Q: A tryptophan sits among phenylalanines beside the strands of this site, on a class I SAM-dependent methyltransferase from an unclassified Paenibacillus. What does such a surface want from a 67-residue minibinder?

Target: MASLLRMTFDEAVGTFEDNSIDLLHIDGLHTYEAIKHDYECWLPKLADNSVVLFHDITVRMDDFGVYQLWEELQEIHPAAQFEHSHGLGILMPKGCTTIISHMLSKWDEIKPLYV

Starting binder: DDDDSFDLTVVFLYDEDDEDEEEEETIIVVRRTSEEFLMRVLHVTFRVHALGGSSEELIAALAALAQ

The two are predicted to dock like this:
């Protein structure tokens, strides 16, 4: 079942229990300050072994800052990425399931299947 | 009685393409019970991304998958 919440991200985050979200797809405002705010506010809501997805990690236009946050995060967490279609960052800030760990260990083989 | 797997919670923080000055933010919550479902969600996400799909197309695909 899918539900739509029409409220700001800052309002919605309070409706989730801590450690409850298994997959978080961040596609809000693309400035560094905005995307960092979204990530940091929602981080406590992420469950163990959750996955976070970032769009547009290769875009370097004047006001895009997703790549800056992505560079910071991929250095300290397990991560994978696609470079095509403006980039997609795949981050595991709270650890990896066995399946995700296997995906990462085989990323060179898996990545071309989606290019 | 033993199918008390917890729902898999998928959240999509999406800013709708809106020409008005007021920004409405859209959050899609998908709730399913299965770790296998996470891999299906990732598969669909990676395929839509490979095809250059929009966030709206991804949201629609995930909603259909959640049925």
């Amino acid at each position: 079942m899918a539900s739509l919440l029409r409220m700001t991200f800052d309002e919605a985050v309070g409706t989730f229990e801590d450690n409850s979200i298994d997959l978080l797809h961040i596609d809000g405002l693309h400035t560094y300050e905005a995307i960092k705010h979204d990530y940091e506010c929602w981080l406590p809501k992420l469950a163990d072994n959750s996955v976070v997805l970032f769009h547009d990690i290769t875009v370097r236009m004047d006001d895009f800052g997703v790549y800056q946050l992505w560079e910071e995060l991929q250095e300290i967490h397990p991560a994978a990425q696609f470079e095509h279609s403006h980039g997609l960052g795949i981050l595991m800030p709270k650890g990896c399931t066995t399946i995700i760990s296997h995906m990462l260990s085989k990323w060179d083989e898996i990545k071309p299947l989606y290019v | 009685d033993d199918d008390d797997s917890f729902d898999l919670t998928v959240v999509f923080l999406y800013d709708e393409d809106d020409e008005d000055e007021e920004e409405e933010e859209t959050i899609i919550v998908v709730r399913r019970t299965s770790e296998e479902f996470l891999m299906r969600v990732l598969h669909v996400t990676f395929r839509v991304h490979a095809l250059g799909g929009s966030s709206e197309e991804l949201i629609a695909a995930l909603a259909a998958l959640a049925q």

A: Mutants offer clues, though every structure and outcome here is a computed prediction, untested by experiment. Each is compared with the baseline, the best design so far.

Q: Is the E24V+L38E+H49R mutant a poorer binder than the starting design?

A: Yes, it is predicted to be far poorer, with no reliable pose. Binder L38 originally rests on target L23, while binder H49 nestles among target F82, H84, S85, G87 and L88. Charges probably suit neither spot, though no mutation is isolated.

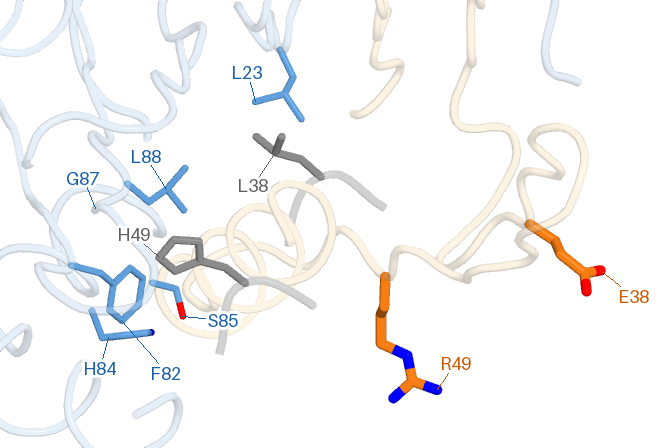
H49R and L38E on the earlier pose, with old side chains gray, new ones orange, and target residues including L23, F82 and H84 blue. Dashes in these pictures mark polar contacts in a single prediction; some don't hold up in repeat predictions, and the text doesn't count them.

Q: Does E25M+I27N+A50F reduce the binder's hold?

A: No, the modelled hold is about the same, and the baseline stays. Binder positions 25 and 27 lose hydrogen bonds and packing around target L5, M7 and F9. Binder F50 reaches beyond target Y114 to H84 and V115, which may compensate.

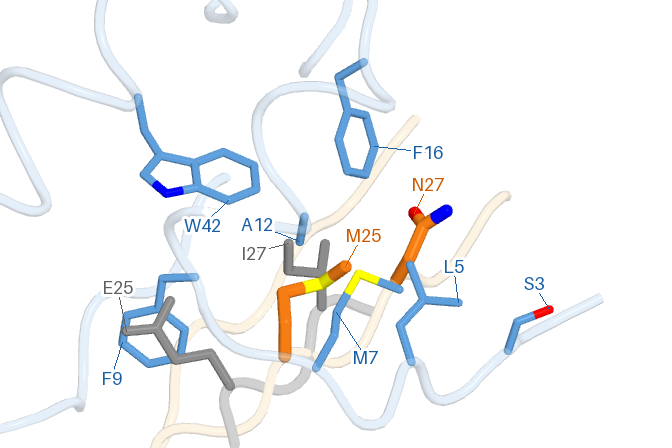
E25M and I27N near target L5, F9 and W42, with the old binder laid onto the new pose.

Q: How does D15N+H43R look for binding?

A: Unremarkable, with predicted binding essentially unchanged. Binder N15 keeps the backbone bond to target D27. Binder R43 loses histidine's hydrogen bond to target Y114, suggesting that bond is dispensable.

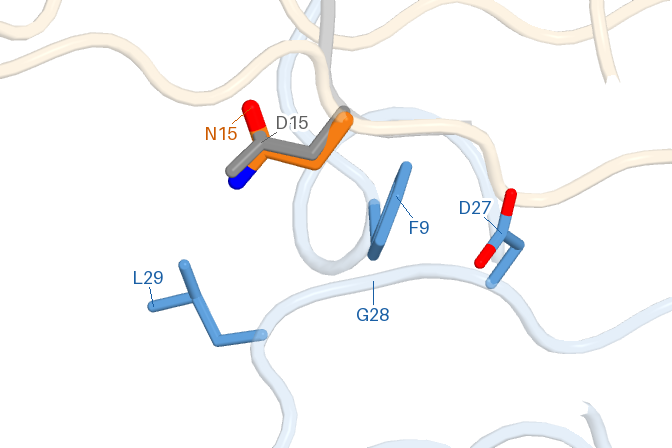
D15N beside target D27, G28 and L29.

Q: Does M39Q+A66G weaken or strengthen binding?

A: Neither; computed binding is steady. Binder Q39 lies against target I99 as methionine does, and binder G66 keeps a backbone bond to target M1 that needs no side chain.

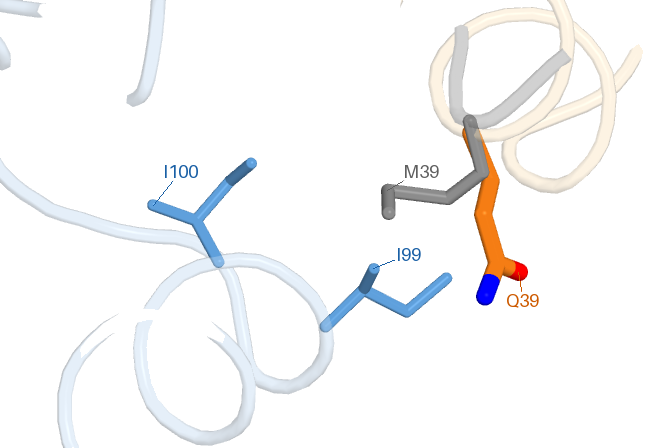
M39Q beside target I99 and I100.

Q: Does E16D make the binder stickier?

A: No, it is predicted to be about equally sticky. Shortening this acidic loop residue removes only a glancing contact with target R6.

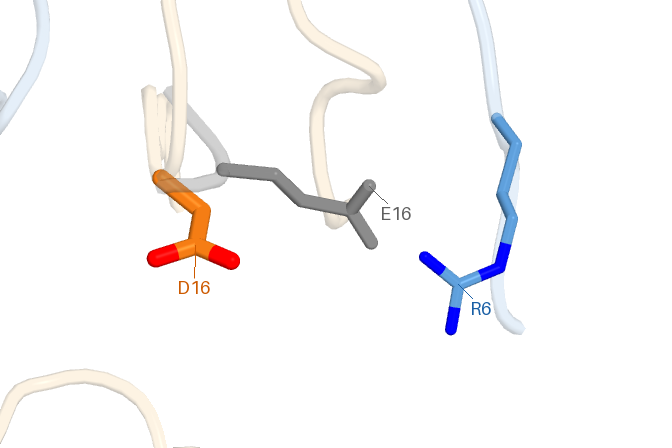
E16D near target R6.

Q: How does D7E+V30I fare against the baseline?

A: It fares better in the prediction and becomes the baseline. On the binder's second strand, the larger I30 settles against target A2, which valine only grazes, while binder position 7 still just brushes target D22. The added packing plausibly helps, but the mutations aren't separated.

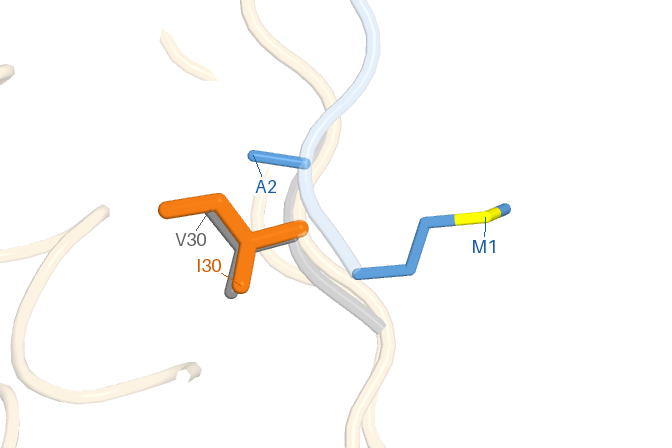
V30I beside target M1 and A2.

Q: Is the V29D mutant a poorer binder?

A: Yes, it is predicted to be poorer. Binder V29 pairs with the backbone of target S3 and touches target L5 and F16. Aspartate gives up these contacts and bonds to target M1 instead, probably because a charge suits that greasy patch badly.

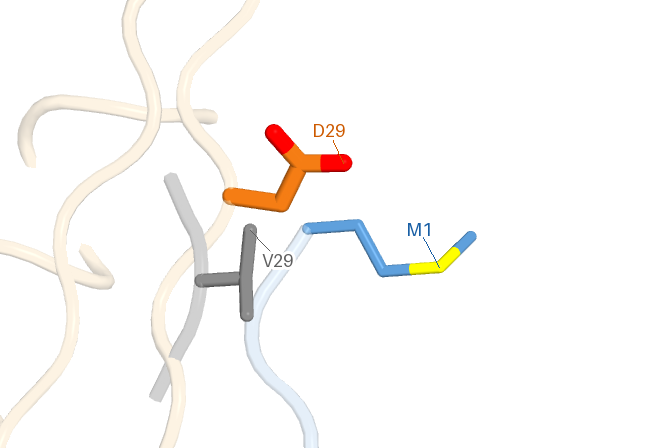
V29D near target M1, with the old binder laid onto the new pose.

Q: Does R31E+A66Q loosen the hold?

A: Yes, the computed hold is reduced. Binder position 31 loses its backbone bond to target M1, which binder Q66 now engages from the second helix. Binder I30 also leaves target A2.

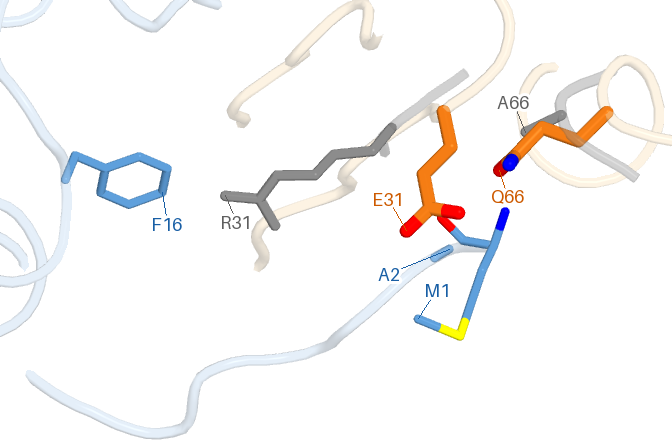
A66Q and R31E near target M1, A2 and F16.

Q: How does E25L+R31Q+L42W look?

A: Very poor; predicted binding deteriorates sharply, and no dependable pose emerges. In the baseline, binder E25 and R31 hydrogen-bond to target F9 and M1, and binder L42 skims target L23, V51 and I100. Tryptophan may be too bulky there, but any of the mutations could be responsible.

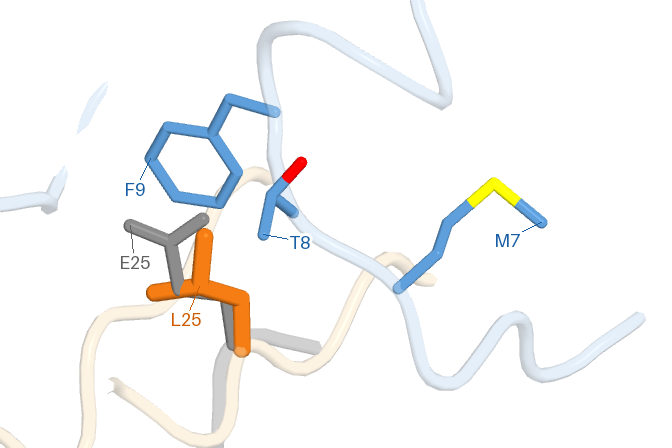
E25L near target M7, T8 and F9.

Q: Does A66Q alone weaken or strengthen binding?

A: It weakens predicted binding. Where alanine only grazes target M1, glutamine bonds to and leans on target A2, and binder I30 loses that contact. The two may compete for one spot in this pose.

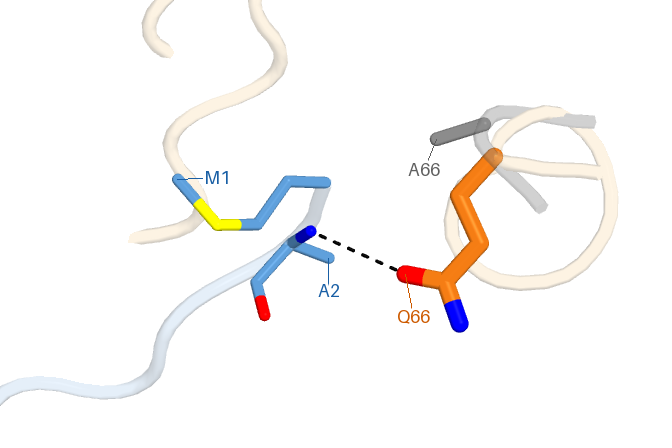
A66Q beside target M1 and A2.

Q: Does Y14P make the binder stickier?

A: Yes, it is predicted to be stickier and is carried forward. This binder loop position leaves target D27 for M7 and T8, and the pose shifts. The binder's first strand moves from around target D22 to the target's N-terminal strand, and its second strand takes over beside target H25. The gain may reflect this rearrangement more than proline's own contacts.

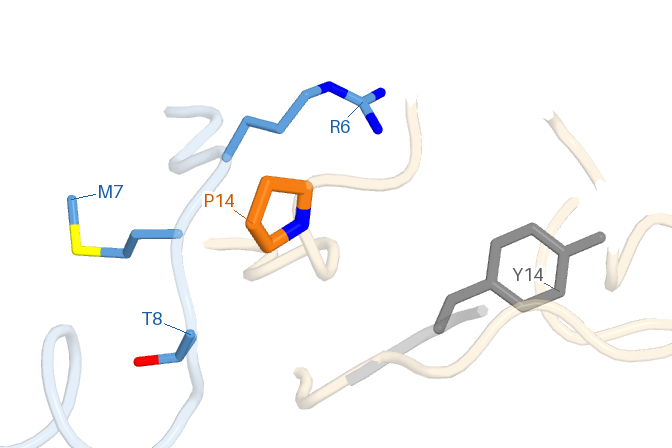
Y14P near target R6, M7 and T8, with the old binder laid onto the new pose.

Q: Is F12Y+I28D a poorer binder than that baseline?

A: Yes, poorer as modelled. Binder Y12 keeps its backbone pairing but loses contact with target R6. Binder D28 adds a hydrogen bond to target H25, while binder L58 leaves that histidine. The new bond may not repay the cost of placing a charge in the interface.

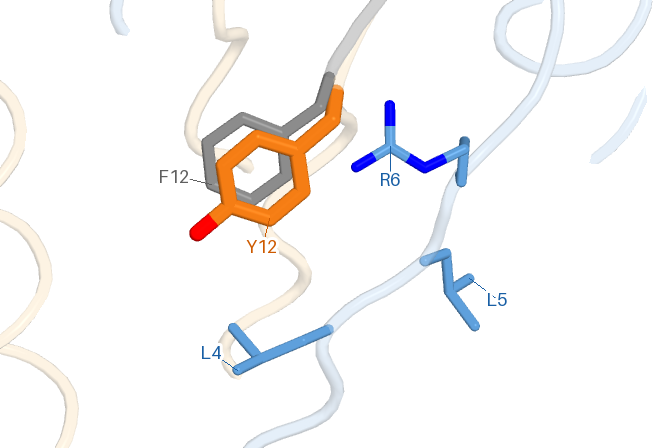
F12Y beside target L4, L5 and R6.

Q: Does P14Y+E25G+E57D reduce the hold?

A: No, the expected hold is about the same, so the baseline stays. Binder G25 gives up packing on target F9 and L29, and binder position 57 has no lasting contact. The restored binder Y14 stays by target M7 and pairs with its backbone, so the shifted pose apparently doesn't require proline.

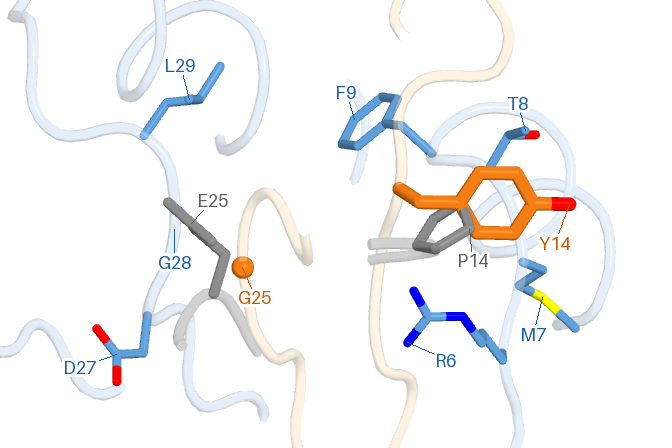
P14Y and E25G near target M7, F9, G28 and L29.

Q: How does F12R+L13P+A66Q look?

A: Promising: predicted binding improves, making this the baseline. Binder R12 keeps the backbone bonds to target L5 and M7 but sheds phenylalanine's packing. Binder P13 retains leucine's contacts with target R6, T8 and F9, and may stiffen the loop. Binder Q66 bonds to target M1, with its possible rival, binder I30, now elsewhere. None can take sole credit.

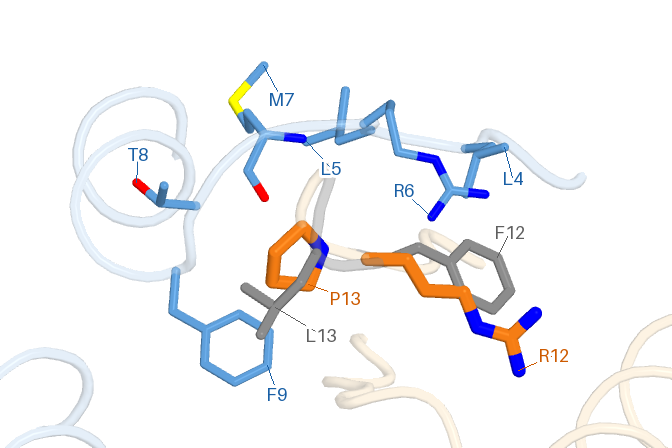
L13P and F12R along target L4 through F9.

Q: Does D4N+T33P+S55I weaken or strengthen binding?

A: Neither, as computed. Lacking an amide hydrogen, binder P33 loses the backbone bond to target D22 but still rests against it. Binder positions 4 and 55 make little or no contact either way.

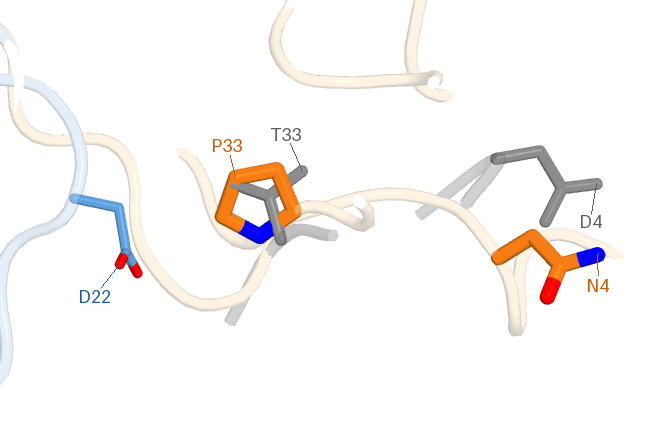
T33P and D4N, shown with target D22.

Q: Does E35L+R47K make the binder stickier?

A: No, predicted stickiness is about equal, and the baseline stands. Binder L35 keeps packing against target T97 and I99 without glutamate's hydrogen bonds, while binder K47 makes fuller contact with target Y114.

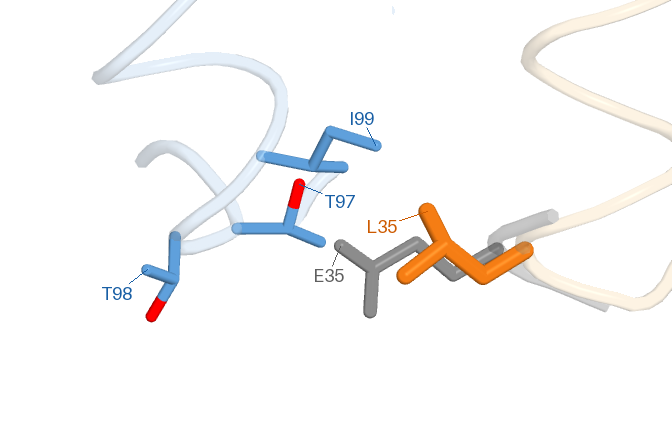
E35L beside target T97, T98 and I99.

Q: How does R12M+E24P+I30R fare?

A: Far worse, by prediction. Binder R30 loses isoleucine's packing and backbone bond with target L23. Binder M12 keeps its strand pairing and binder P24 remains peripheral, so a charge beside that leucine is the likeliest cause, though it isn't isolated.

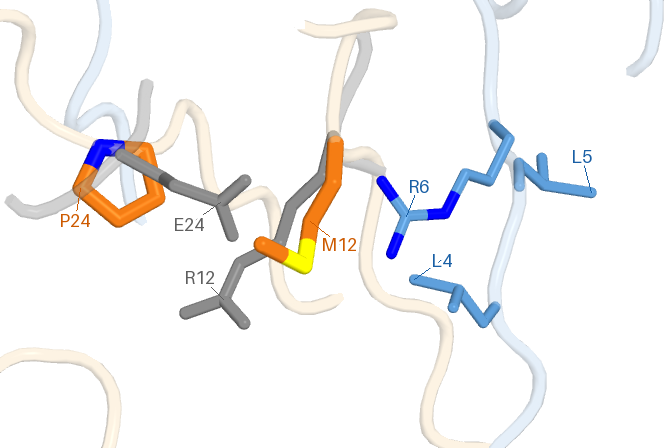
R12M and E24P, shown with target L4, L5 and R6.

Q: Which design comes out best overall?

A: The one carrying D7E+F12R+L13P+Y14P+V30I+A66Q, which is predicted to bind far better than the start, with a confidently modelled interface.

Its sequence: DDDDSFELTVVRPPDEDDEDEEEEETIIVIRRTSEEFLMRVLHVTFRVHALGGSSEELIAALAALQQ

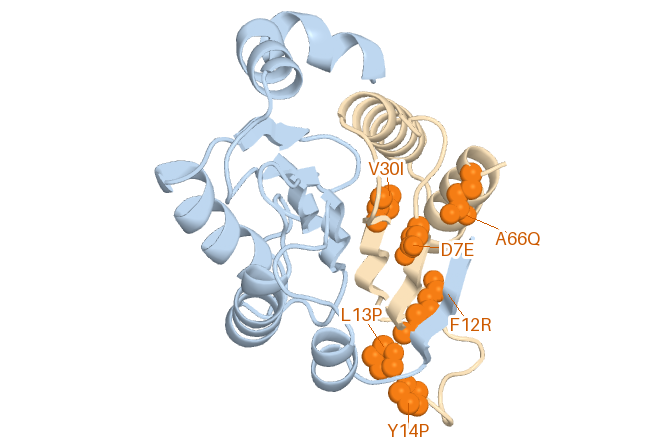
The final complex, with the target pale blue, the binder pale orange and side chains that differ from the start as orange spheres.

Q: So what does this target want from a binder?

A: The predictions favor backbone pairing along two strands: binder positions 8, 10 and 12 with target S3 to M7, and binder 26, 28 and 30 with target D22 to D27. They favor hydrophobic side chains there, with binder V11, I27 and V29 covering target F9, F16 and W42, and binder I30 on target L23. Prolines fit the binder loop at 13 and 14, while glutamine at 66 appears to depend on context.

On the binder's first helix, the favored design keeps L38 and L42 against target L23, aromatic F46 against target F82, W107 and Y114, and H49 hydrogen-bonded to target H84 and S85, though none is varied alone. Binder positions 33, 35, 39 and 43 look more tolerant.

The predictions argue against charges at binder 28 to 30 and, less certainly, against a charge at 38, arginine at 49 or tryptophan at 42. Of these warnings, only the one at 29 rests on a single mutation, and that comes from the earlier pose.